The target is 1-(5-phosphoribosyl)-5-[(5-phosphoribosylamino)methylideneamino] imidazole-4-carboxamide isomerase from Nitrosomonas europaea, an enzyme of histidine biosynthesis. Its site combines strands, loops and helices, with both hydrophobic and charged side chains.

Target sequence: MLIIPAIDLKDGHCVRLKQGIMENATVFSENPETVALHWLDNGARQLHLVDLNGAFAGKPKNGEAIRAIVEAVDGRIPIQLGGGIRDLETIEYYLDNGITYVIIGTAAVKVPGFLHDACYAFPGQIMVGLDAKSGKVAVDGWSKVTGHDVIDLAKKFQDYGVEAIIHTDIGRDGMLSGLNIEATVELAQALTIPVIASGGVTNLDDIRKLCEVQSEGITGVITGRAIYQGSLDFKEAQALADQLDAATI

Starting binder, 63 residues: MKYFTEEEFESLVMVAAYEFYRDGYSPEELREFFRKNGLYMEGVEFEDLNEEYFEEFFRALDI

Co-folded model of the target and the binder:
């Protein structure tokens, strides 16, 4: 199980919500490259970047910060990035700046033909984020549940040649919070491409639970708040995941 | 209680909405977080920062 630390970018800085207040940067650096080097030093094997300005505006906003991270990483690990990916020009921009995988979210569902065109133009470099509620694709920040079955849509996306599905599920009635292992396993069982779990990881027990179902096709998990708040230690999480992988041979 | 300018408040809501969205929380839970922590916009009654206000940030997310 690959533990993928998230780096959220806003206005050229790494940002996160601190309990009761917002921080515009990490305590240790306002420089995005310092945050990336921190995760490299801790043994990260892949980074997940989100351009929050792009996510809300639909256009890239953190180009200098992203270039600084790519230069600091220096090709040692792959970098995936999402936030406001809605056209081929934006995809080309990120790939030219050294991003390894571009993550298409809402536009994969809402823009006819876009995902297919992206996979054709940029083979091997496209991932899709799918948000689901009770097995149906959700859009507009969970406020709209479409008639699309998440598994059926993911199979279609697999046929276009996407590299992986990033899956977030809030459960049948929206009352469940955190990690939905059952829904993620059902998706992974229907596919031959990797599924990456997102959201709701808080502790080592959650990592253990994911590792127990990794053989179903769940190859990674994205974590943010837990590793920055310290409820999950990144080194311990990755070491546990590696130990459980070796035990499963 | 903390009072923010409109620009500061919207920036805070953007970061908080993304984190709550990623963790599977609802717009009402986000609104309740702001109320419980006393996070307000200058010149705006909290009753006018209703669930729809916070939901608009969720709807605007493209990730």
């Amino acid at each position: 199980m690959l533990i993928i630390p998230a780096i959220d970018l806003k206005d050229g800085h790494c940002v996160r919500l601190k309990q009761g207040i917002m921080e515009n940067a990490t305590v240790f650096s306002e420089n995005p490259e310092t945050v990336a080097l921190h995760w490299l030093d801790n043994g990260a094997r892949q980074l997940h970047l989100v351009d929050l300005n792009g996510a809300f505006a639909g256009k890239p906003k953190n180009g200098e910060a992203i270039r600084a991270i790519v230069e600091a990483v220096d090709g040692r690990i792959p970098i995936q990035l999402g936030g406001g990916i809605r056209d081929l020009e934006t995809i080309e921009y990120y790939l030219d700046n050294g991003i390894t995988y571009v993550i298409i979210g809402t536009a994969a569902v809402k823009v006819p033909g876009f995902l297919h065109d992206a996979c054709y133009a940029f083979p091997g470099q496209i991932m899709v984020g799918l948000d689901a509620k009770s097995g149906k694709v959700a859009v507009d920040g969970w406020s709209k549940v479409t008639g699309h079955d998440v598994i059926d849509l993911a199979k279609k996306f697999q046929d276009y040649g996407v590299e992986a599905i990033i899956h977030t599920d809030i459960g049948r009635d929206g009352m469940l919070s955190g990690l939905n292992i059952e829904a993620t396993v059902e998706l992974a069982q229907a596919l031959t491409i990797p599924v990456i779990a997102s959201g709701g990881v808080t502790n080592l027990d959650d990592i253990r639970k994911l590792c127990e179902v990794q053989s179903e096709g769940i190859t990674g998990v994205i974590t943010g708040r837990a590793i920055y708040q310290g409820s999950l230690d990144f080194k311990e999480a990755q070491a546990l995941a590696d130990q459980l992988d070796a035990a499963t041979i | 209680m903390k009072y923010f300018t409109e620009e500061e408040f919207e920036s805070l809501v953007m970061v908080a909405a993304y984190e709550f969205y990623r963790d599977g929380y609802s717009p009402e839970e986000l609104r309740e977080f702001f109320r419980k922590n006393g996070l307000y916009m200058e010149g705006v009654e909290f009753e006018d920062l209703n669930e729809e206000y916070f939901e608009e940030f969720f709807r605007a997310l493209d990730i």

All structures and binding outcomes here are predicted by computation, not measured. The binder's first helix lies against target Asp8, Lys10, Leu17 and Phe56, while its tail reaches target Ala55, Arg86 and Thr106. Each mutant is built on and compared with the baseline, the best design so far, initially the starting binder.

If you tried F20L in the binder, what would you anticipate for binding?

Result: A large predicted decline. Binder Phe20, in the first helix, only grazes target Leu17, yet leucine leaves no reliable bound structure. So light a contact does not explain the loss; the ring may help support the binder's own fold.

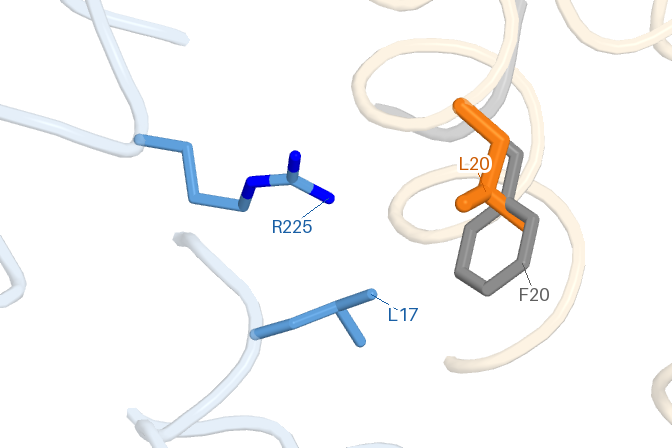
F20L near target Leu17 and Arg225, with the old side chain gray, the new one orange and target residues blue. In every panel, a dashed line is a polar contact in that particular model; the text follows the consensus of the predictions, so the two can differ.

Do M14G, F33L and R59G together make the binder stick better?

Result: No, predicted binding is far worse, with no dependable placement on the target. In the baseline, binder Met14 rests on target Lys10 and Phe56, Phe33 on Leu17, and Arg59 on Asp140 and Ser143. All three helical positions lose bulk, and glycine tends to destabilize helices, but no single substitution can be blamed.

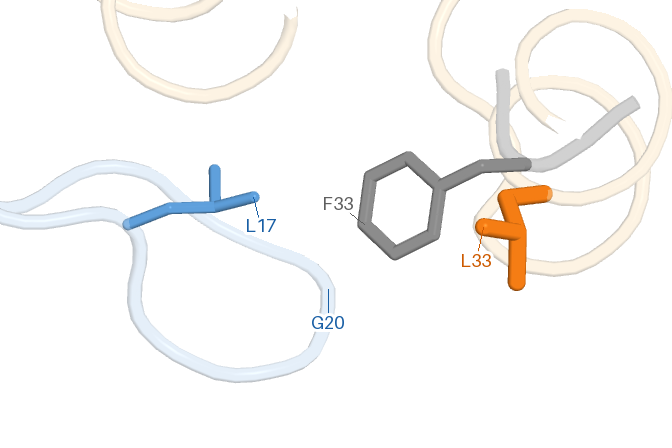
F33L beside target Leu17 and Gly20, overlaid on the baseline's pose.

Can you tell whether L61H damages the interface?

Result: Yes, binding likely suffers. Histidine in the binder's tail lies against target Phe56, as leucine does, but neighboring binder Asp62 loses its backbone hydrogen bond to target Ala55. A more polar ring may suit this hydrophobic patch less well.

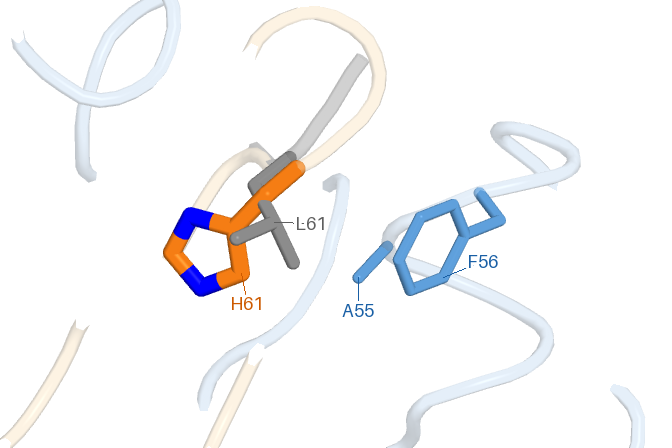
L61H beside target Ala55 and Phe56.

Would F57W make the binder better?

Result: Probably, yes. Both residues, in the binder's third helix, contact target Phe56, and tryptophan's broader ring may cover it more fully. Elsewhere, binder Val15 gains contact with target Leu17, and binder Tyr18 hydrogen-bonds to target Asp8. This mutant becomes the baseline.

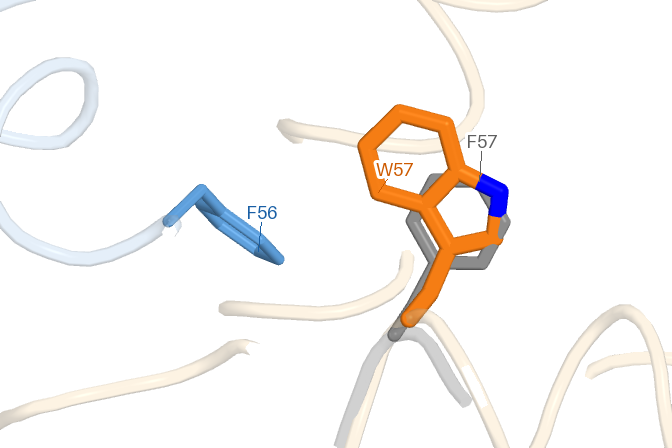
F57W beside target Phe56.

What's the binding verdict on V15A, A17S and A60S together?

Result: Unfavorable, with much weaker predicted binding and no convincing complex. Baseline binder Val15 nestles among target Lys10, Val15, Arg16, Leu17 and Val27, while binder Ala17 and Ala60 only brush target Phe56. Trimming the valine is a plausible cause, though the polar serines may contribute.

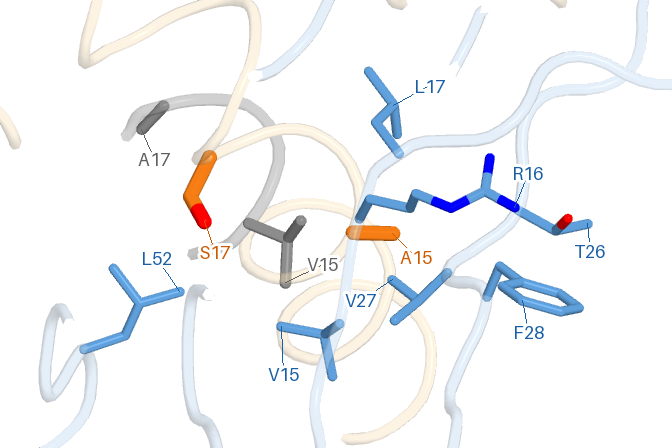
V15A and A17S near target Val15, Arg16, Leu17, Val27 and Leu52, overlaid on the baseline's pose.

What happens to binding when the binder carries A60P?

Result: Binding probably deteriorates sharply. Binder Ala60, at the start of the tail, skims target Ala55, Phe56 and Ala57, whereas proline settles against Phe56. That contact does not explain the decline. Proline's rigid backbone may fit poorly in this particular design.

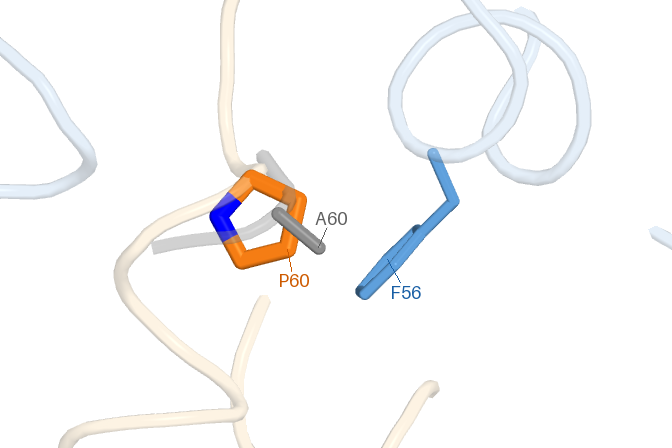
A60P beside target Phe56.

If you tried D23E, G24P and L39I together, what would you expect?

Result: Essentially no predicted change. Binder residue 23 trades its salt bridge with target Arg225 for packing there and a backbone hydrogen bond to target Gly200. Binder Pro24 meets target Trp142 and Ile170, where glycine hardly reaches, and Ile39 keeps leucine's contact with target Ala25. Gains and losses may cancel, and the baseline stays.

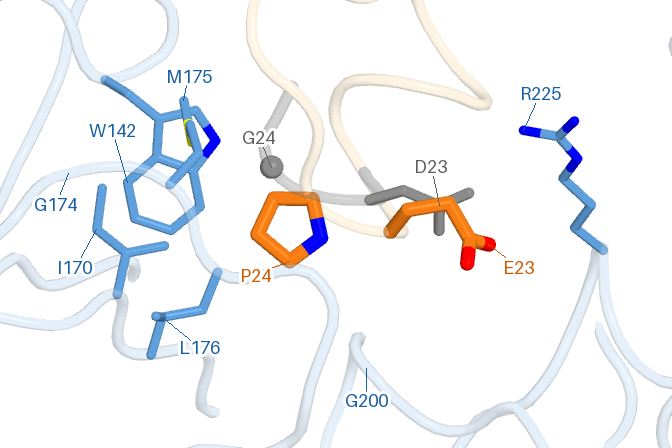
G24P and D23E near target Trp142, Ile170, Gly200 and Arg225.

Does combining G24L, N37H and D62E make the binder hold on better?

Result: No, predicted binding is far worse, and no trustworthy bound arrangement emerges. In the baseline, binder Gly24 sits in a loop near target Ile170, Asn37 hydrogen-bonds to target Gln19, and Asp62 links to target Ala55, Gly84, Arg86 and Thr106. This mutant alone cannot show which change matters.

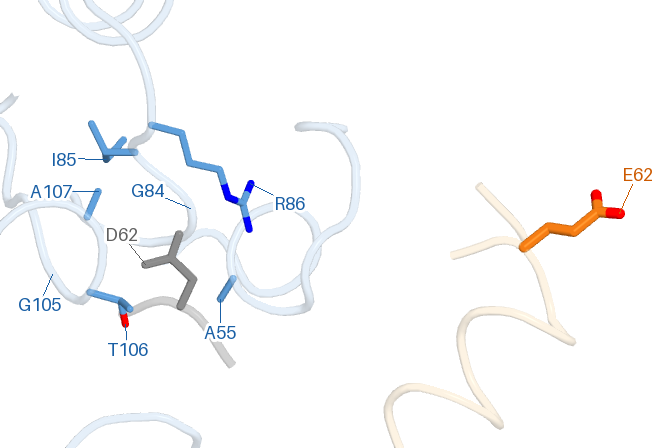
D62E near target Ala55, Gly84, Arg86 and Thr106, overlaid on the baseline's pose.

Would you say F20N harms the interface?

Result: Yes, binding likely suffers badly. Binder Phe20 lightly touches target Leu17 and Arg225; asparagine only grazes target Met175. Binder Ala16 also loses its contact with Leu17, and binder Glu19 its salt bridge to Arg225. Since leucine fares poorly too, the large aromatic ring may help position this helix.

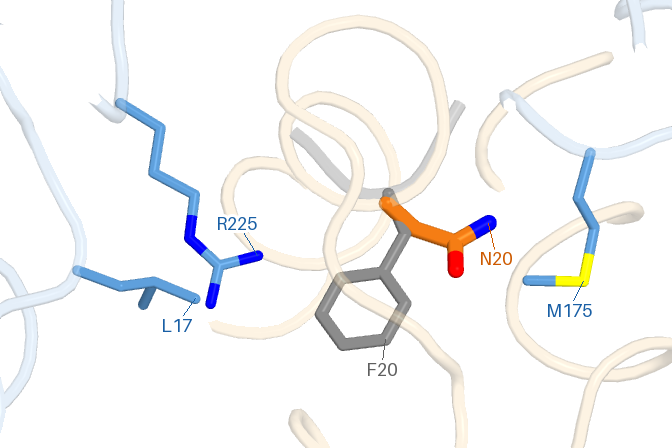
F20N near target Leu17, Met175 and Arg225.

Would D62E by itself improve the binder?

Result: Probably not; predicted binding looks unchanged. Glutamate keeps aspartate's salt bridge with target Arg86 and backbone hydrogen bonds to target Ala55 and Gly84, but rests against target Thr106 instead of hydrogen-bonding to it. Either acid appears acceptable, which points to G24L, N37H or the combination in the earlier collapse. The baseline stays.

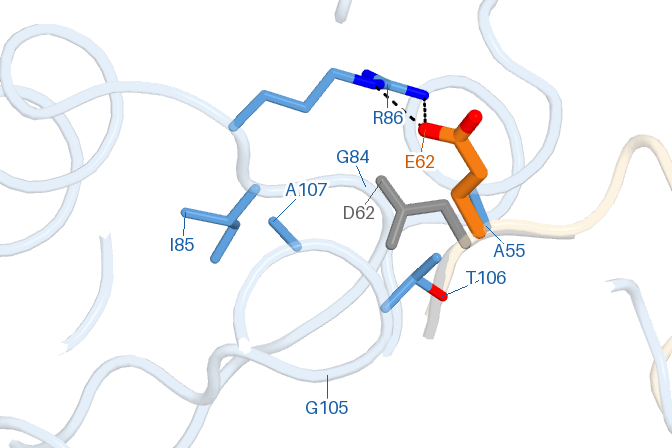
D62E near target Ala55, Gly84, Arg86 and Thr106.

What's the verdict on L61Y?

Result: Unfavorable, with much weaker predicted binding. Tyrosine extends leucine's contact with target Phe56 to Leu52 and Ala55, but binder Tyr18 loses its hydrogen bond to target Asp8, and binder Asp23 its salt bridge to target Arg225. As with histidine, a ring with a polar group may fit poorly here, despite touching more of the target.

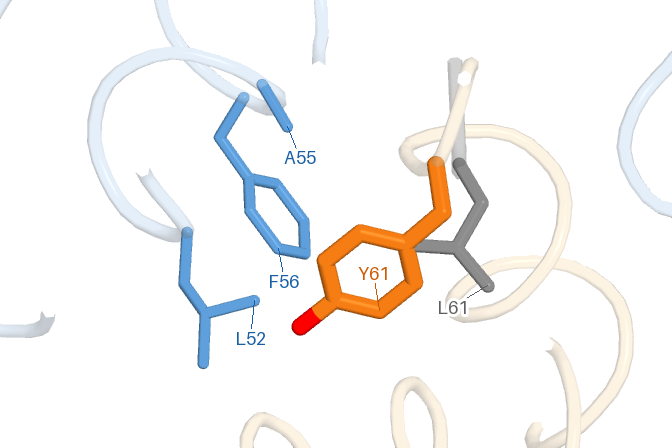
L61Y beside target Leu52, Ala55 and Phe56.

What happens to binding with S11T, F58Y and D62E together?

Result: Binding probably stays level. Binder Thr11 replaces serine's hydrogen bond to target Lys10 with packing on Lys10 and Val27. Binder Tyr58 engages target Gly141 and Trp142, where phenylalanine makes only slight contact, and Glu62 again pairs with target Arg86. These conservative changes bring no net gain and are not kept.

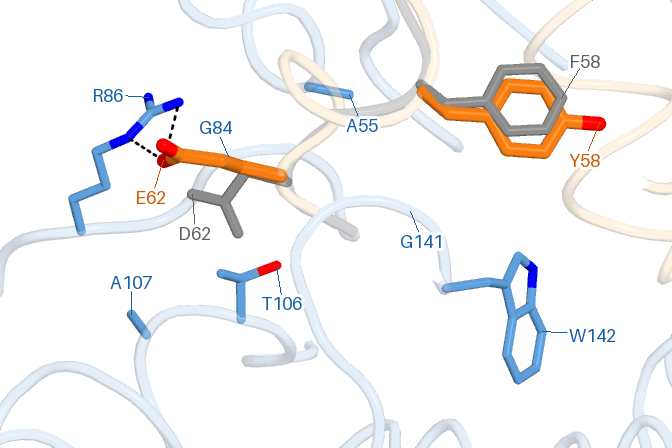
D62E and F58Y near target Gly84, Arg86, Thr106, Gly141 and Trp142.

If you tried Y18A, F58Y and R59E together, what would you anticipate?

Result: A predicted improvement. Binder Tyr18 hydrogen-bonds to target Asp8 and contacts Val50, Leu52 and Phe56; alanine keeps only Leu52. Binder Tyr58 lies against target Gly141 and Trp142, while Glu59 replaces arginine beside target Asp140, an unpromising pairing of like charges.

Binder Met14 now reaches target Leu52, and binder Arg22 reaches target Ala6. Removing tyrosine's bulk may let the first helix seat better, though no substitution is tested alone. All three enter the baseline.

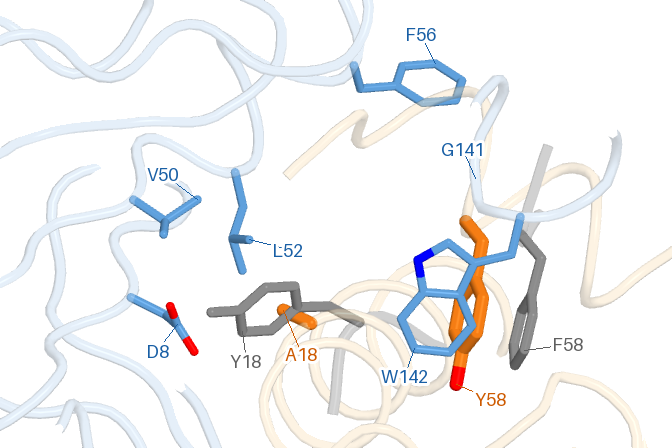
Y18A and F58Y near target Asp8, Val50, Leu52, Phe56, Gly141 and Trp142.

Do A16E, Y25T and L61Q together strengthen the binder's grip?

Result: No, predicted binding is far worse, without a credible docked structure. In the baseline, binder Ala16 sits against target Leu17, Tyr25 brushes target Trp142, and Leu61 makes a backbone hydrogen bond to target Gly84. A charge against Leu17 could be costly, as could another polar residue at 61, but their effects cannot be separated.

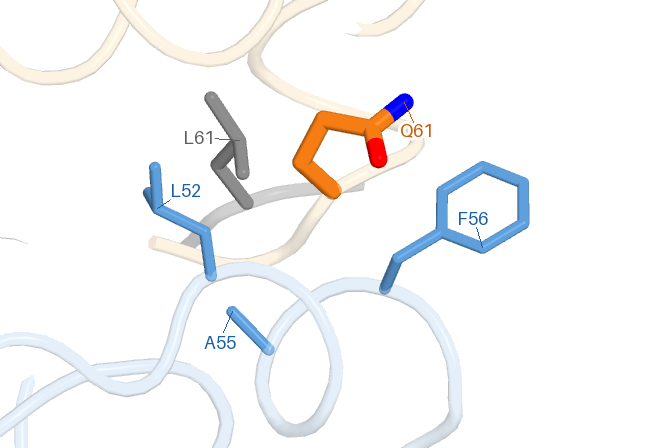
L61Q near target Leu52, Ala55 and Phe56, overlaid on the baseline's pose.

Can you tell whether R22Y, Y25K and N37Q together damage the interface?

Result: Yes, binding likely suffers. Binder Arg22 forms a salt bridge with target Asp8 and contacts Ala6 and Ile222. Tyrosine keeps Ile222 and reaches target His48 and Val50, but gives up the charge pair. Binder residue 25 still only skims target Trp142, and residue 37 still hydrogen-bonds to target Gln19, so the lost salt bridge is the likeliest, though unproven, cause.

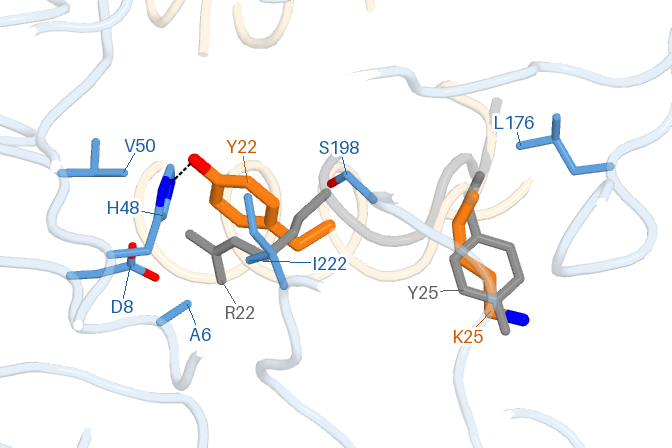
R22Y and Y25K near target Asp8, His48, Val50, Leu176 and Ile222.

Would Y21R, D23E and A60P together make the binder better?

Result: Probably, yes. Binder Arg21 replaces tyrosine's hydrogen bonds to target Asp131 and Trp142 with a salt bridge to Asp131. Binder Glu23 hydrogen-bonds to the backbone of target Gly200, which aspartate barely reaches. Binder Pro60 extends alanine's Phe56 contact to target Ala55 and takes over binder Leu61's backbone hydrogen bond to target Gly84.

A60P alone is strongly unfavorable on an earlier baseline, so either its effect depends on context or its companions outweigh it. All three are kept.

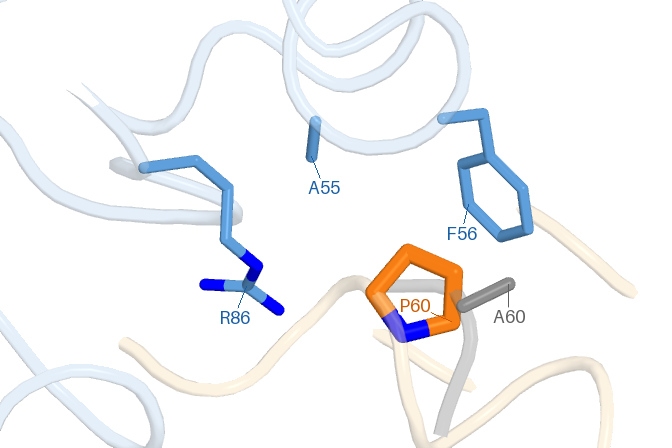
A60P near target Ala55, Phe56 and Arg86.

This mutant is the best overall, with a confidently modelled interface and far better predicted binding than the starting binder. It carries Y18A, Y21R, D23E, F57W, F58Y, R59E and A60P.

Final sequence: MKYFTEEEFESLVMVAAAEFRREGYSPEELREFFRKNGLYMEGVEFEDLNEEYFEEWYEPLDI

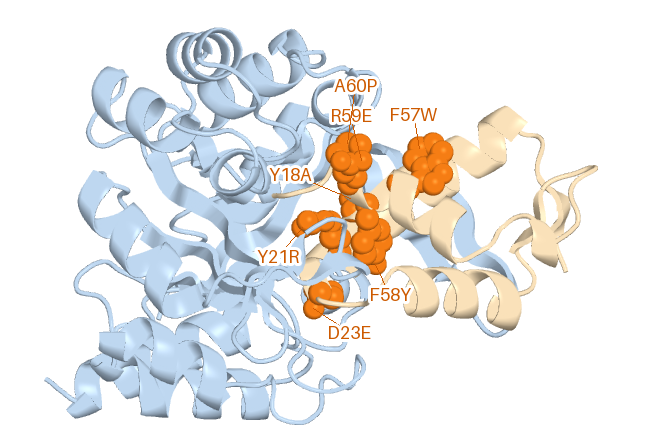
The final complex, with the target pale blue, the binder pale orange and side chains that differ from the start shown as orange spheres.

The predictions favor hydrophobic cover over two parts of this target. Binder Val15, Ala16 and Phe33 gather around target Leu17, while binder Met14, Trp57, Pro60 and Leu61 surround target Phe56. Tryptophan at 57 is the only substitution predicted to help on its own. Binder position 20 favors phenylalanine despite its modest contacts, and a small alanine at 18 is part of a favored combination.

They also favor complementary charges: binder Arg21 and Arg22 facing target Asp131 and Asp8, binder Glu19 facing target Arg225, and either acid at binder position 62 facing target Arg86, with backbone hydrogen bonds securing the tail.

The predictions argue against leucine or asparagine at binder position 20 and histidine or tyrosine at 61. Less certainly, since the evidence comes from combinations, they discourage shrinking Met14 or Val15, putting a charge at 16, or removing the charge at 22. Proline at 60 is supported only alongside the other final substitutions.